Side-chain substitutions in a minibinder against a Paenibacillus DUF4367 protein

The target is a DUF4367 domain-containing protein from Paenibacillus.

Target sequence: MYKRLRILLILSAFILLTSCSSNDKTDTGYGKPENATRMVITEDGLKWDIDKSAPSFEDTIKQVSFNVKQIKLPFPPTNTSASIIKAPFDMIQLTYASLEMGCQLILVESNSEDTSEPEGKSGPKLRDGTPTWIQSDSAMSALYWRKDGLTYLLMSQRVRDHSFVPLYNEEDLAVIADSLY

Starting binder sequence: PTVEEYAEKIRQAKTVEEIFRIGSEAFAALPSAKDIEQIVRTLSERLSKEELNKRLWRFMKTKVKANFARALFQ

The predicted pose of the binder on its target:
């Protein structure tokens, strides 16, 4: 009991810090390009505050002009979301998050026609030989590639104390990228 | 700043580098897809399609980092 109470208090304090703006969260009519979500404290722990009026993940991925690929997740997500930006091309962001682990994987896909030199250093090649570019920084790991007329950016982060750090290294991101279906 | 304030800053910017800086700032600050699409339309008034395509992925990285922080710490 006492240890579980301490765990709940720690989670509650973490959520209170992250939800300090929950009383300041105005319903400003924010659209949900990126899922109008925030962490909230509930009796069952940390949750994403999902806009239930938004289309489902599955319905959203059907709205872009290309076949949206997904990844095999290396962790059980507690939340998923998809959001579309339509200008001047279709771009979709898929977010897979675990509130329990304090982490997320984000896959951005687009039918962009950009043929310029990608940013970043050469990354691991995918299993099929597709080149990648590392676009990581101190707060996230990131892998960029192009294949079959689509452009991809895969990013991973986790929370550590009050900071963001990479979740997976770039070799692991390449393995996840190989799981596209 | 509001989406309209960012749009006006983009319209008043004198260099491509200034436009990119304001665009990146707007992507980080504005949480809604509708507002982001308005910024992209305003950028497309000032930038060629090629210039915009090259920069949108940088803007998306900035937006993702900002939105993740909002989701976890708000």
């Amino acid at each position: 009991m006492y240890k579980r109470l301490r765990i709940l208090l720690i989670l509650s304090a973490f959520i209170l810090l992250t939800s300090c703006s929950s009383n300041d969260k105005t319903d400003t009519g924010y659209g949900k390009p990126e899922n109008a979500t925030r962490m909230v404290i509930t009796e069952d722990g940390l949750k994403w505050d999902i806009d239930k009026s938004a289309p489902s993940f599955e319905d959203t991925i059907k709205q872009v002009s290309f076949n949206v690929k997904q990844i095999k997740l290396p962790f059980p997500p507690t939340n998923t979301s998809a959001s579309i930006i339509k200008a001047p091309f279709d771009m979709i962001q898929l977010t897979y998050a675990s509130l329990e682990m304090g982490c997320q994987l984000i896959l951005v896909e687009s039918n962009s026609e950009d043929t310029s030199e990608p940013e970043g250093k050469s990354g691991p090649k995918l299993r099929d030989g597709t080149p990648t570019w590392i676009q990581s920084d101190s707060a996230m790991s990131a892998l960029y590639w192009r294949k079959d007329g689509l452009t991809y950016l895969l990013m991973s982060q986790r929370v550590r104390d009050h900071s963001f750090v990479p979740l997976y290294n770039e070799e692991d991101l390449a393995v996840i990228a190989d799981s596209l279906y | 700043p509001t989406v309209e304030e960012y749009a006006e800053k983009i319209r008043q910017a004198k260099t491509v580098e200034e436009i990119f800086r304001i665009g990146s700032e707007a992507f980080a600050a504005l949480p809604s897809a509708k507002d982001i699409e308005q910024i992209v339309r305003t950028l497309s008034e000032r930038l060629s399609k090629e210039e915009l395509n090259k920069r949108l992925w940088r803007f998306m990285k900035t937006k993702v980092k900002a939105n993740f922080a909002r989701a976890l710490f708000q």

All structures and outcomes described here are computed predictions, and none has been measured.

The first variant changes binder Phe73, which has no steady target contact, to Gln. Predicted stability is about the same as for the starting design, which remains the baseline. The pose shifts and Gln73 only grazes target Tyr2 and Lys3, suggesting that neither side chain contributes much here.

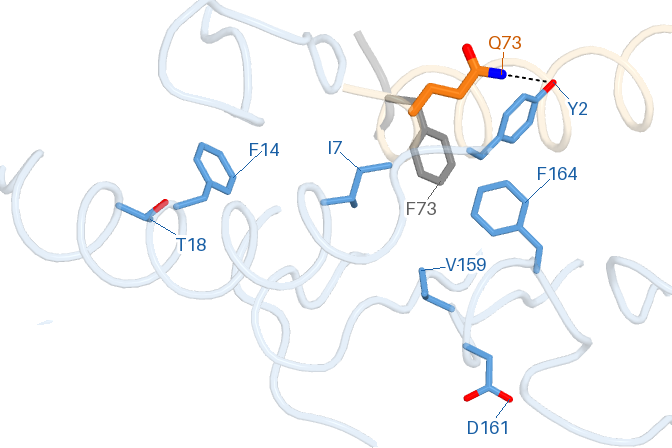
Phe73 to Gln, with the old side chain gray, the new one orange, and target residues, including Tyr2, Val159 and Phe164, blue. Each close-up shows one of several predicted models, with close polar atoms joined by dashes; the discussion ignores those that don't recur across predictions.

The next variant combines Pro31 to Val, in a binder loop without steady target contact, with Leu72 to Asp in helix 4, where the leucine brushes target Val159 and Phe164. The pair is predicted to leave stability essentially unchanged. In a shifted pose, Val31 skims target Gly29 and Asp72 skims target Ile41, so both positions appear peripheral.

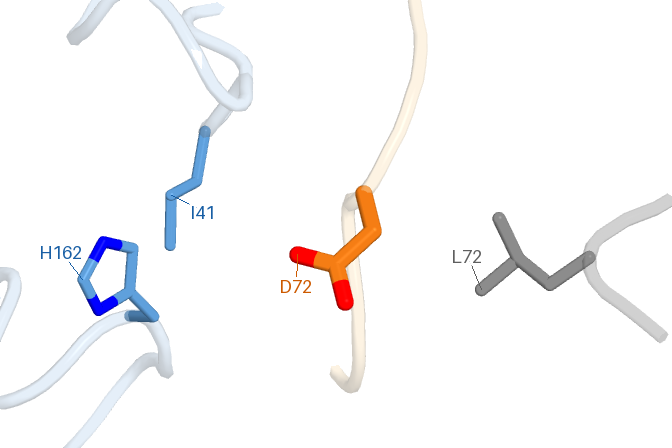
Leu72 to Asp near target Ile41 and His162, with the old binder overlaid on the new pose.

Val40 to Glu, in binder helix 3, is paired with Phe73 to His. The valine rests against target Ala87, while the phenylalanine has no regular partner. This variant is predicted to destabilize the complex, and it cannot be placed reliably on the target. A charge beside the nonpolar alanine may be costly, but neither substitution is isolated.

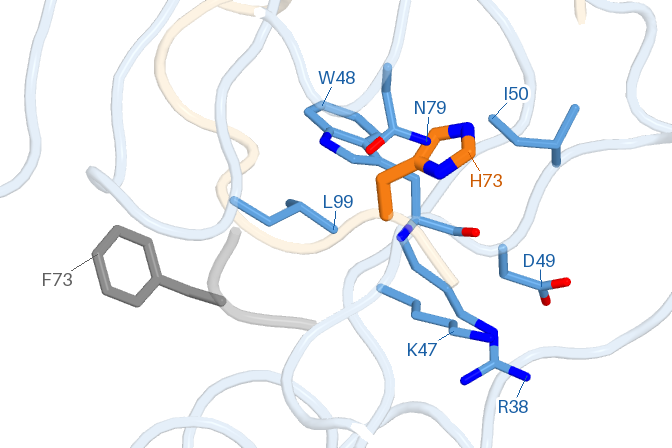
Phe73 to His, overlaid on the earlier pose, with target Arg38, Trp48 and Leu99.

Leu52 to Pro and Phe68 to Arg both alter binder helix 4. Leu52 meets target Pro88, and Phe68 lies against target Gln104, Gln157 and Phe164. Together they are predicted to destabilize the complex greatly. No dependable pose emerges; proline may disrupt the helix, and arginine may be a poor replacement for the aromatic ring.

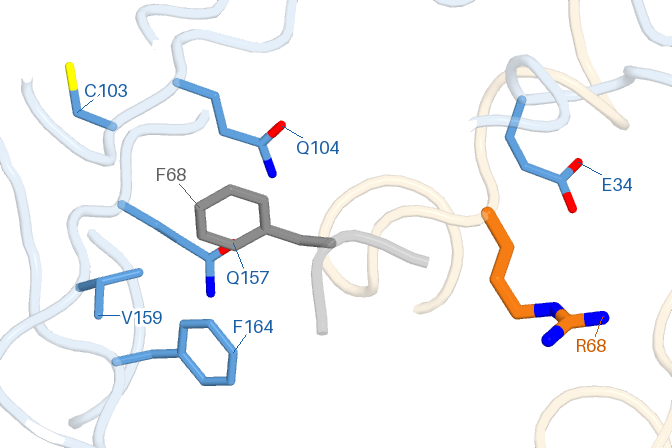
Phe68 to Arg, overlaid on the earlier pose, with target Gln104, Gln157 and Phe164.

Arg70 to Asp reverses the charge of a binder residue that lightly touches target Arg38. The predicted effect is negligible. The pose shifts, but Asp70 still only brushes that arginine, which may be why the opposite charge brings no benefit.

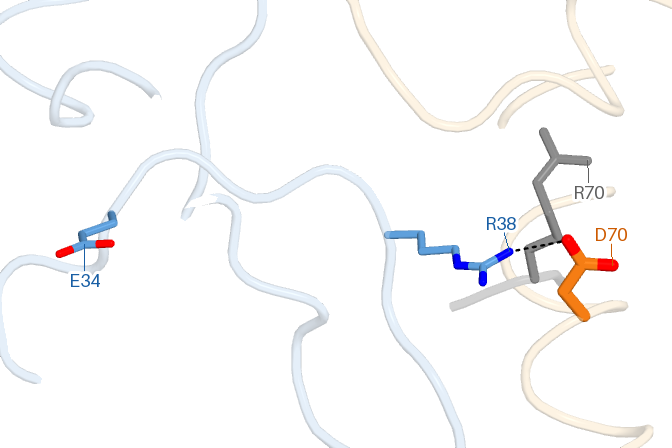
Arg70 to Asp, with target Glu34 and Arg38.

Asn53 to Phe and Leu56 to Val replace binder residues that contact target Phe89, with the asparagine also reaching target Asp114. The combination is predicted to destabilize the complex. Its pose is too uncertain to interpret, although lost polarity beside the aspartate or the shorter, less helix-friendly valine could be responsible.

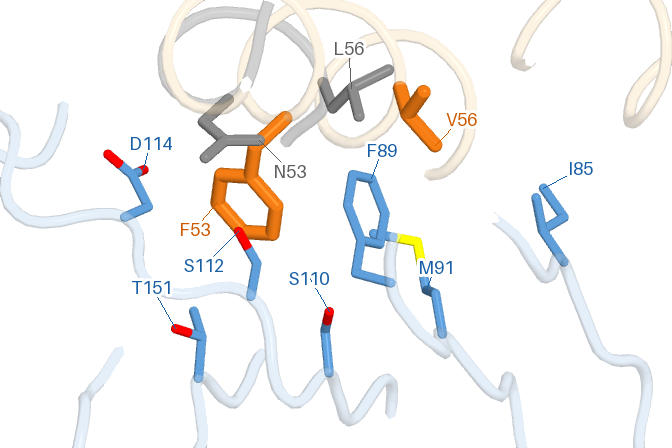
Asn53 to Phe and Leu56 to Val, with target Phe89, Met91 and Asp114.

Binder Asn53, lying against target Phe89 and Asp114, is next changed alone to His. This is predicted to stabilize the complex greatly, and the variant becomes the baseline. His53 retains those partners and adds target Ser112. As the pose shifts, binder Arg41, Ser44 and Phe68 gain contact with target Ala87, Pro88 and Cys103, respectively. A ring that is both aromatic and polar plausibly suits the mixed surface around His53.

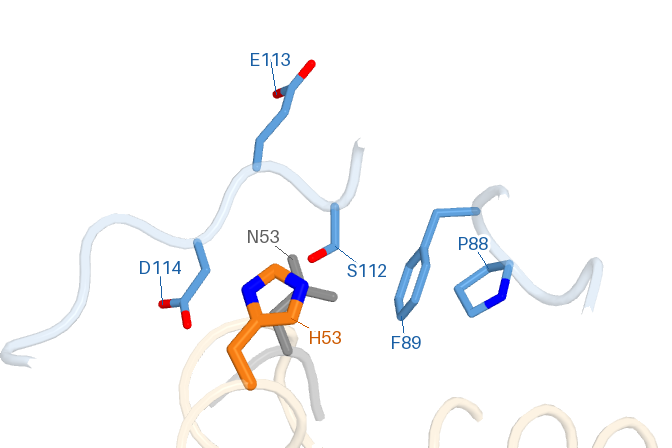
Asn53 to His, with target Phe89, Ser112 and Asp114.

Phe68 to Arg is now made by itself, replacing a binder ring that contacts target Cys103, Gln104, Gln157, Val159 and Phe164. A large destabilization is predicted. Arg68 leaves this site for target Ile41, and in the shifted pose binder Ala69, Leu72 and Phe73 lose packing against target Val159 or Phe164. The phenylalanine thus seems to anchor the end of helix 4.

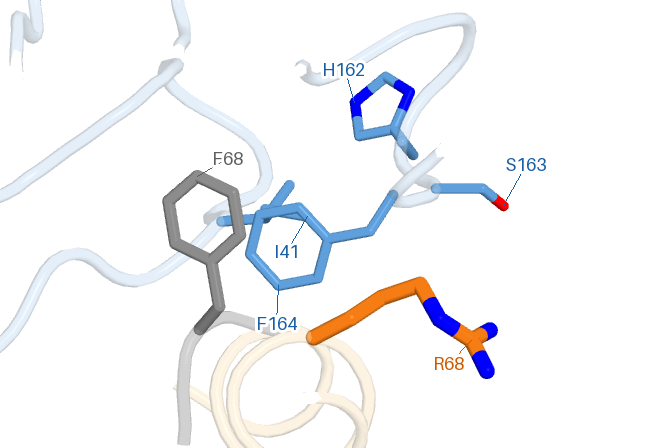
Phe68 to Arg, with target Ile41 and Phe164 and the old binder overlaid on the new pose.

Trp57 to Thr alters a binder residue seated among target Met91, Val108, Ser110, Tyr144, Thr151 and Leu153, all on strands. It is predicted to destabilize the complex severely. Thr57 scarcely reaches target Met91 and Leu153, the pose shifts, and binder Glu37 loses its hydrogen bond to the backbone of target Lys86. The short, branched side chain probably cannot engage this surface.

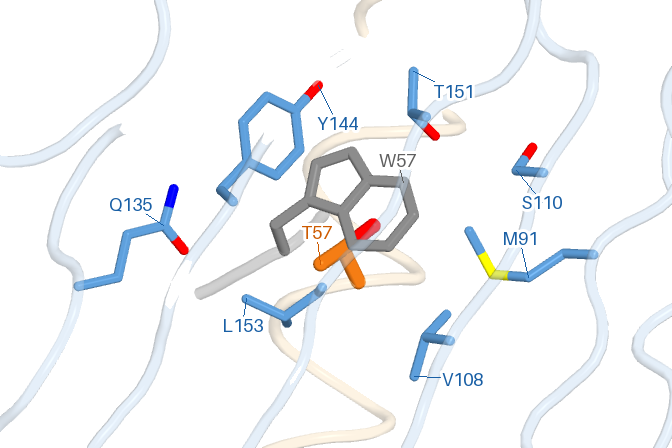
Trp57 to Thr, with target Met91, Tyr144 and Leu153.

Trp57 to Tyr, at the same site, is combined with Ala69 to Val, where the binder alanine touches target Phe164. The complex is predicted to be far less stable than the baseline. Tyr57 keeps target Met91 and Tyr144 and hydrogen-bonds to target Thr151, but gives up the remaining packing, while Val69 has no steady contact in the shifted pose. Either the smaller ring or the branched valine could account for the loss.

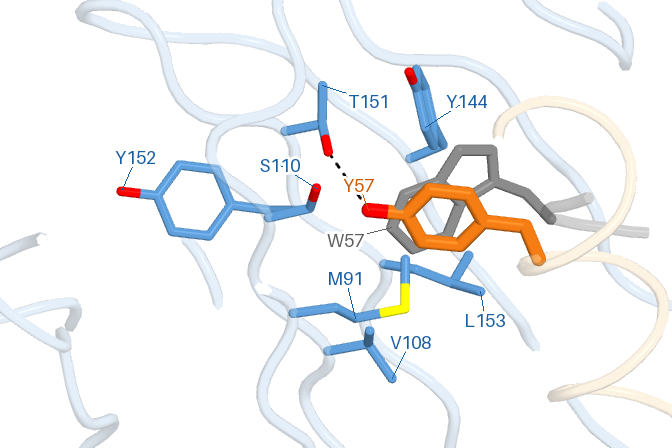
Trp57 to Tyr, with target Met91, Tyr144 and Thr151.

Ser44 to Asn and Lys54 to Gly are made together. Binder Ser44 sits against target Pro88, whereas binder Lys54 only skirts target Ser116 and Glu119. The pair is predicted to destabilize the complex strongly. The binder adopts a different pose, with Asn44 lacking a steady partner and Gly54 just touching target Asp114. Loss of the close fit at the proline and a helix loosened by glycine are both possible causes.

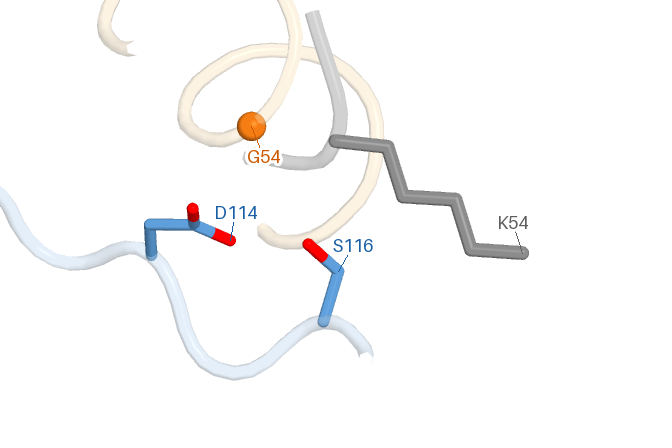
Lys54 to Gly, with target Asp114 and Ser116 and the old binder overlaid on the new pose.

Phe68 to Trp enlarges the binder ring lying among target Cys103, Gln104, Gln157, Val159 and Phe164. The prediction is a large destabilization. Trp68 adds target Met39 and Leu46 and a hydrogen bond to target Gln104, but loses target Gln157, and binder Phe73 parts from target Phe164. These contacts do not readily explain so large an effect, though the site may be sensitive to ring size.

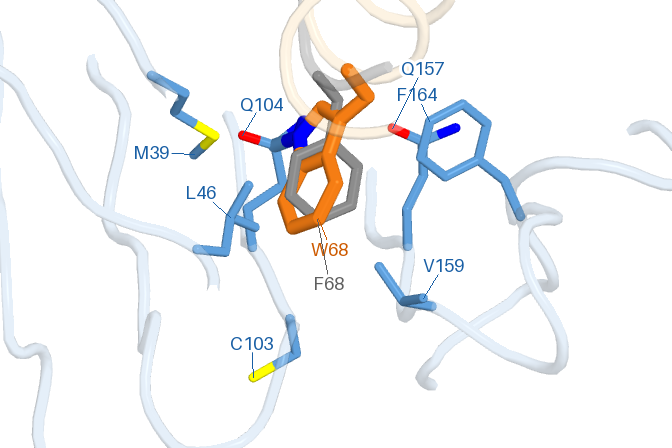
Phe68 to Trp, with target Met39, Leu46, Gln104 and Phe164.

Ala71 to Leu lengthens a binder side chain in marginal contact with target Met39, Leu46 and Trp48. It is predicted to stabilize the complex and joins His53 in the baseline. Leu71 packs against target Met39, Lys47, Trp48 and Leu99, probably covering a largely nonpolar patch that alanine is too small to fill.

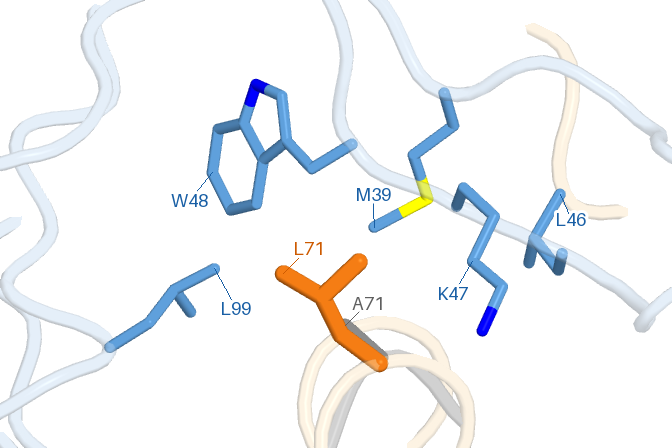
Ala71 to Leu, with target Met39, Lys47, Trp48 and Leu99.

Lys49 to Arg and Phe73 to Trp lie at opposite ends of binder helix 4. The lysine forms a salt bridge with target Glu113, and the phenylalanine now contacts target Val159, His162 and Phe164. The variant is predicted to stabilize the complex, and both substitutions enter the baseline. Arg49 loses the salt bridge and only grazes the target, while Trp73 keeps the old ring's partners and adds target Ser163. Broader aromatic packing is a plausible reason, but the contributions cannot be separated.

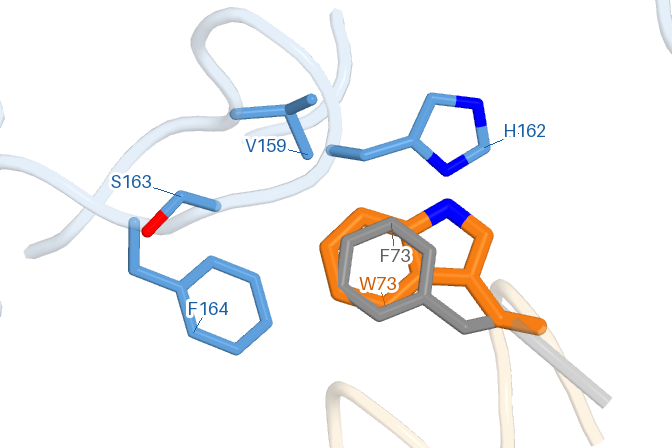
Phe73 to Trp, with target Val159, His162, Ser163 and Phe164.

Lys63 to Ile replaces a binder residue that hydrogen-bonds to target Gln93. This is predicted to destabilize the complex greatly. Ile63 finds no steady partner, and binder Glu37 and Arg41 lose interactions with target Lys86. The position appears to need the reach and polar tip that lysine supplies.

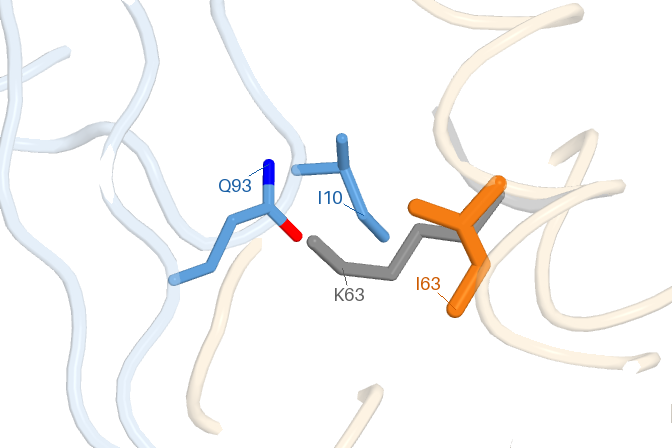
Lys63 to Ile, with target Ile10 and Gln93.

Trp57 to Asn changes a binder residue that now packs against target Met91, Val108, Tyr144, Thr151 and Leu153 and hydrogen-bonds to target Asp114. Predicted stability is about unchanged, and the baseline keeps tryptophan. Asn57 still contacts target Tyr144 and Leu153 and hydrogen-bonds to target Gln135, while binder Lys61 gains a salt bridge with target Asp137. These polar interactions may offset the lost packing, so bulk is apparently not essential on this baseline.

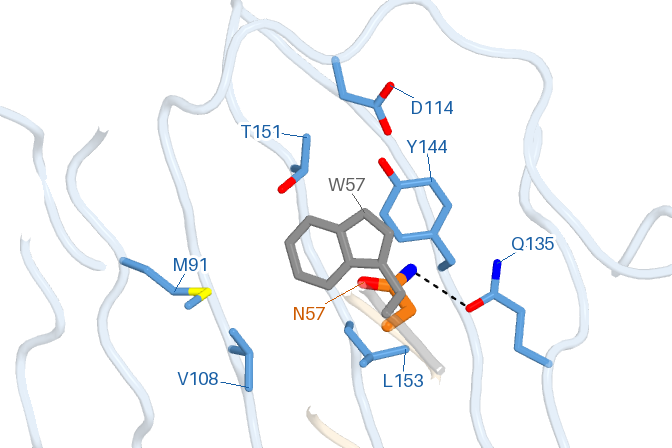
Trp57 to Asn, with target Gln135, Tyr144 and Leu153.

Val64 to Thr exchanges a methyl for a hydroxyl where the binder meets target Ile106, Met140 and Met155. A large destabilization of the complex is predicted. Thr64 stays against target Ile106 and Met140 but loses Met155. Since the side chains are similar in shape, the likely cost is burying a polar group among nonpolar ones.

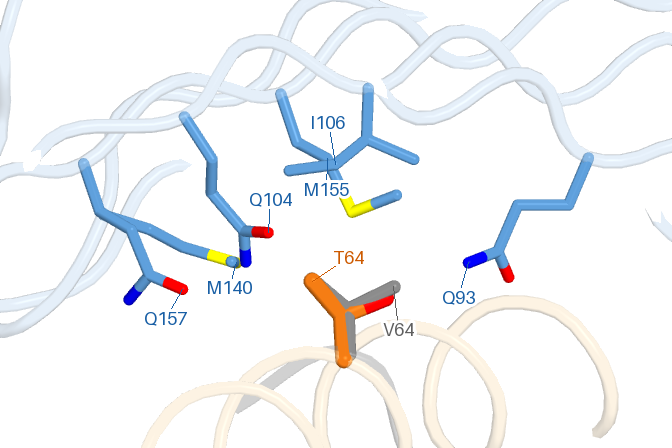
Val64 to Thr, with target Ile106, Met140 and Met155.

The best design overall carries Lys49 to Arg, Asn53 to His, Ala71 to Leu and Phe73 to Trp. Its interface is modelled with confidence, and its complex is predicted to be far more stable than that of the starting design.

Final binder sequence: PTVEEYAEKIRQAKTVEEIFRIGSEAFAALPSAKDIEQIVRTLSERLSREELHKRLWRFMKTKVKANFARLLWQ

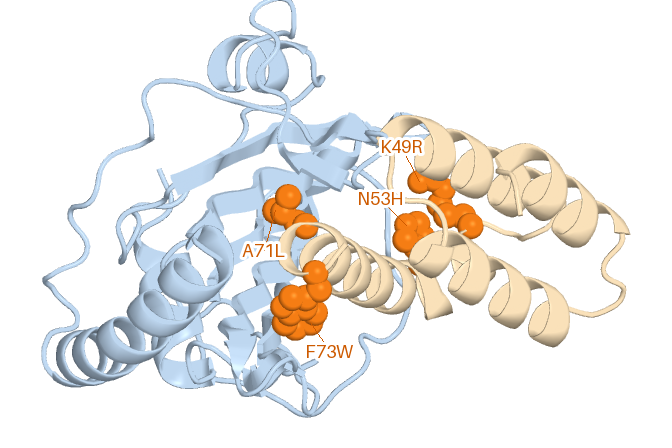
The final complex, with the target pale blue, the binder pale orange and the side chains that differ from the start as orange spheres.

Against this target, the predictions favor a binder that lays helix 4 across the strands, supported by helix 3 along target Ile85 through Pro88. At the center they favor nonpolar valine at binder position 64, phenylalanine at 68, and lysine at 63 to reach target Gln93. Histidine suits binder position 53, beside target Phe89, Ser112 and Asp114, and leucine suits 71, beside target Trp48 and Leu99. Tryptophan at 73 and arginine at 49 are supported only as a pair. Binder position 57 accepts broadly packing tryptophan or, in the final design, hydrogen-bonding asparagine.

The predictions disfavor threonine at binder positions 57 and 64, isoleucine at 63, and arginine or tryptophan at 68. Proline or glycine within helix 4, tyrosine at 57 and glutamate at 40 also warrant caution, although each appears only alongside another substitution.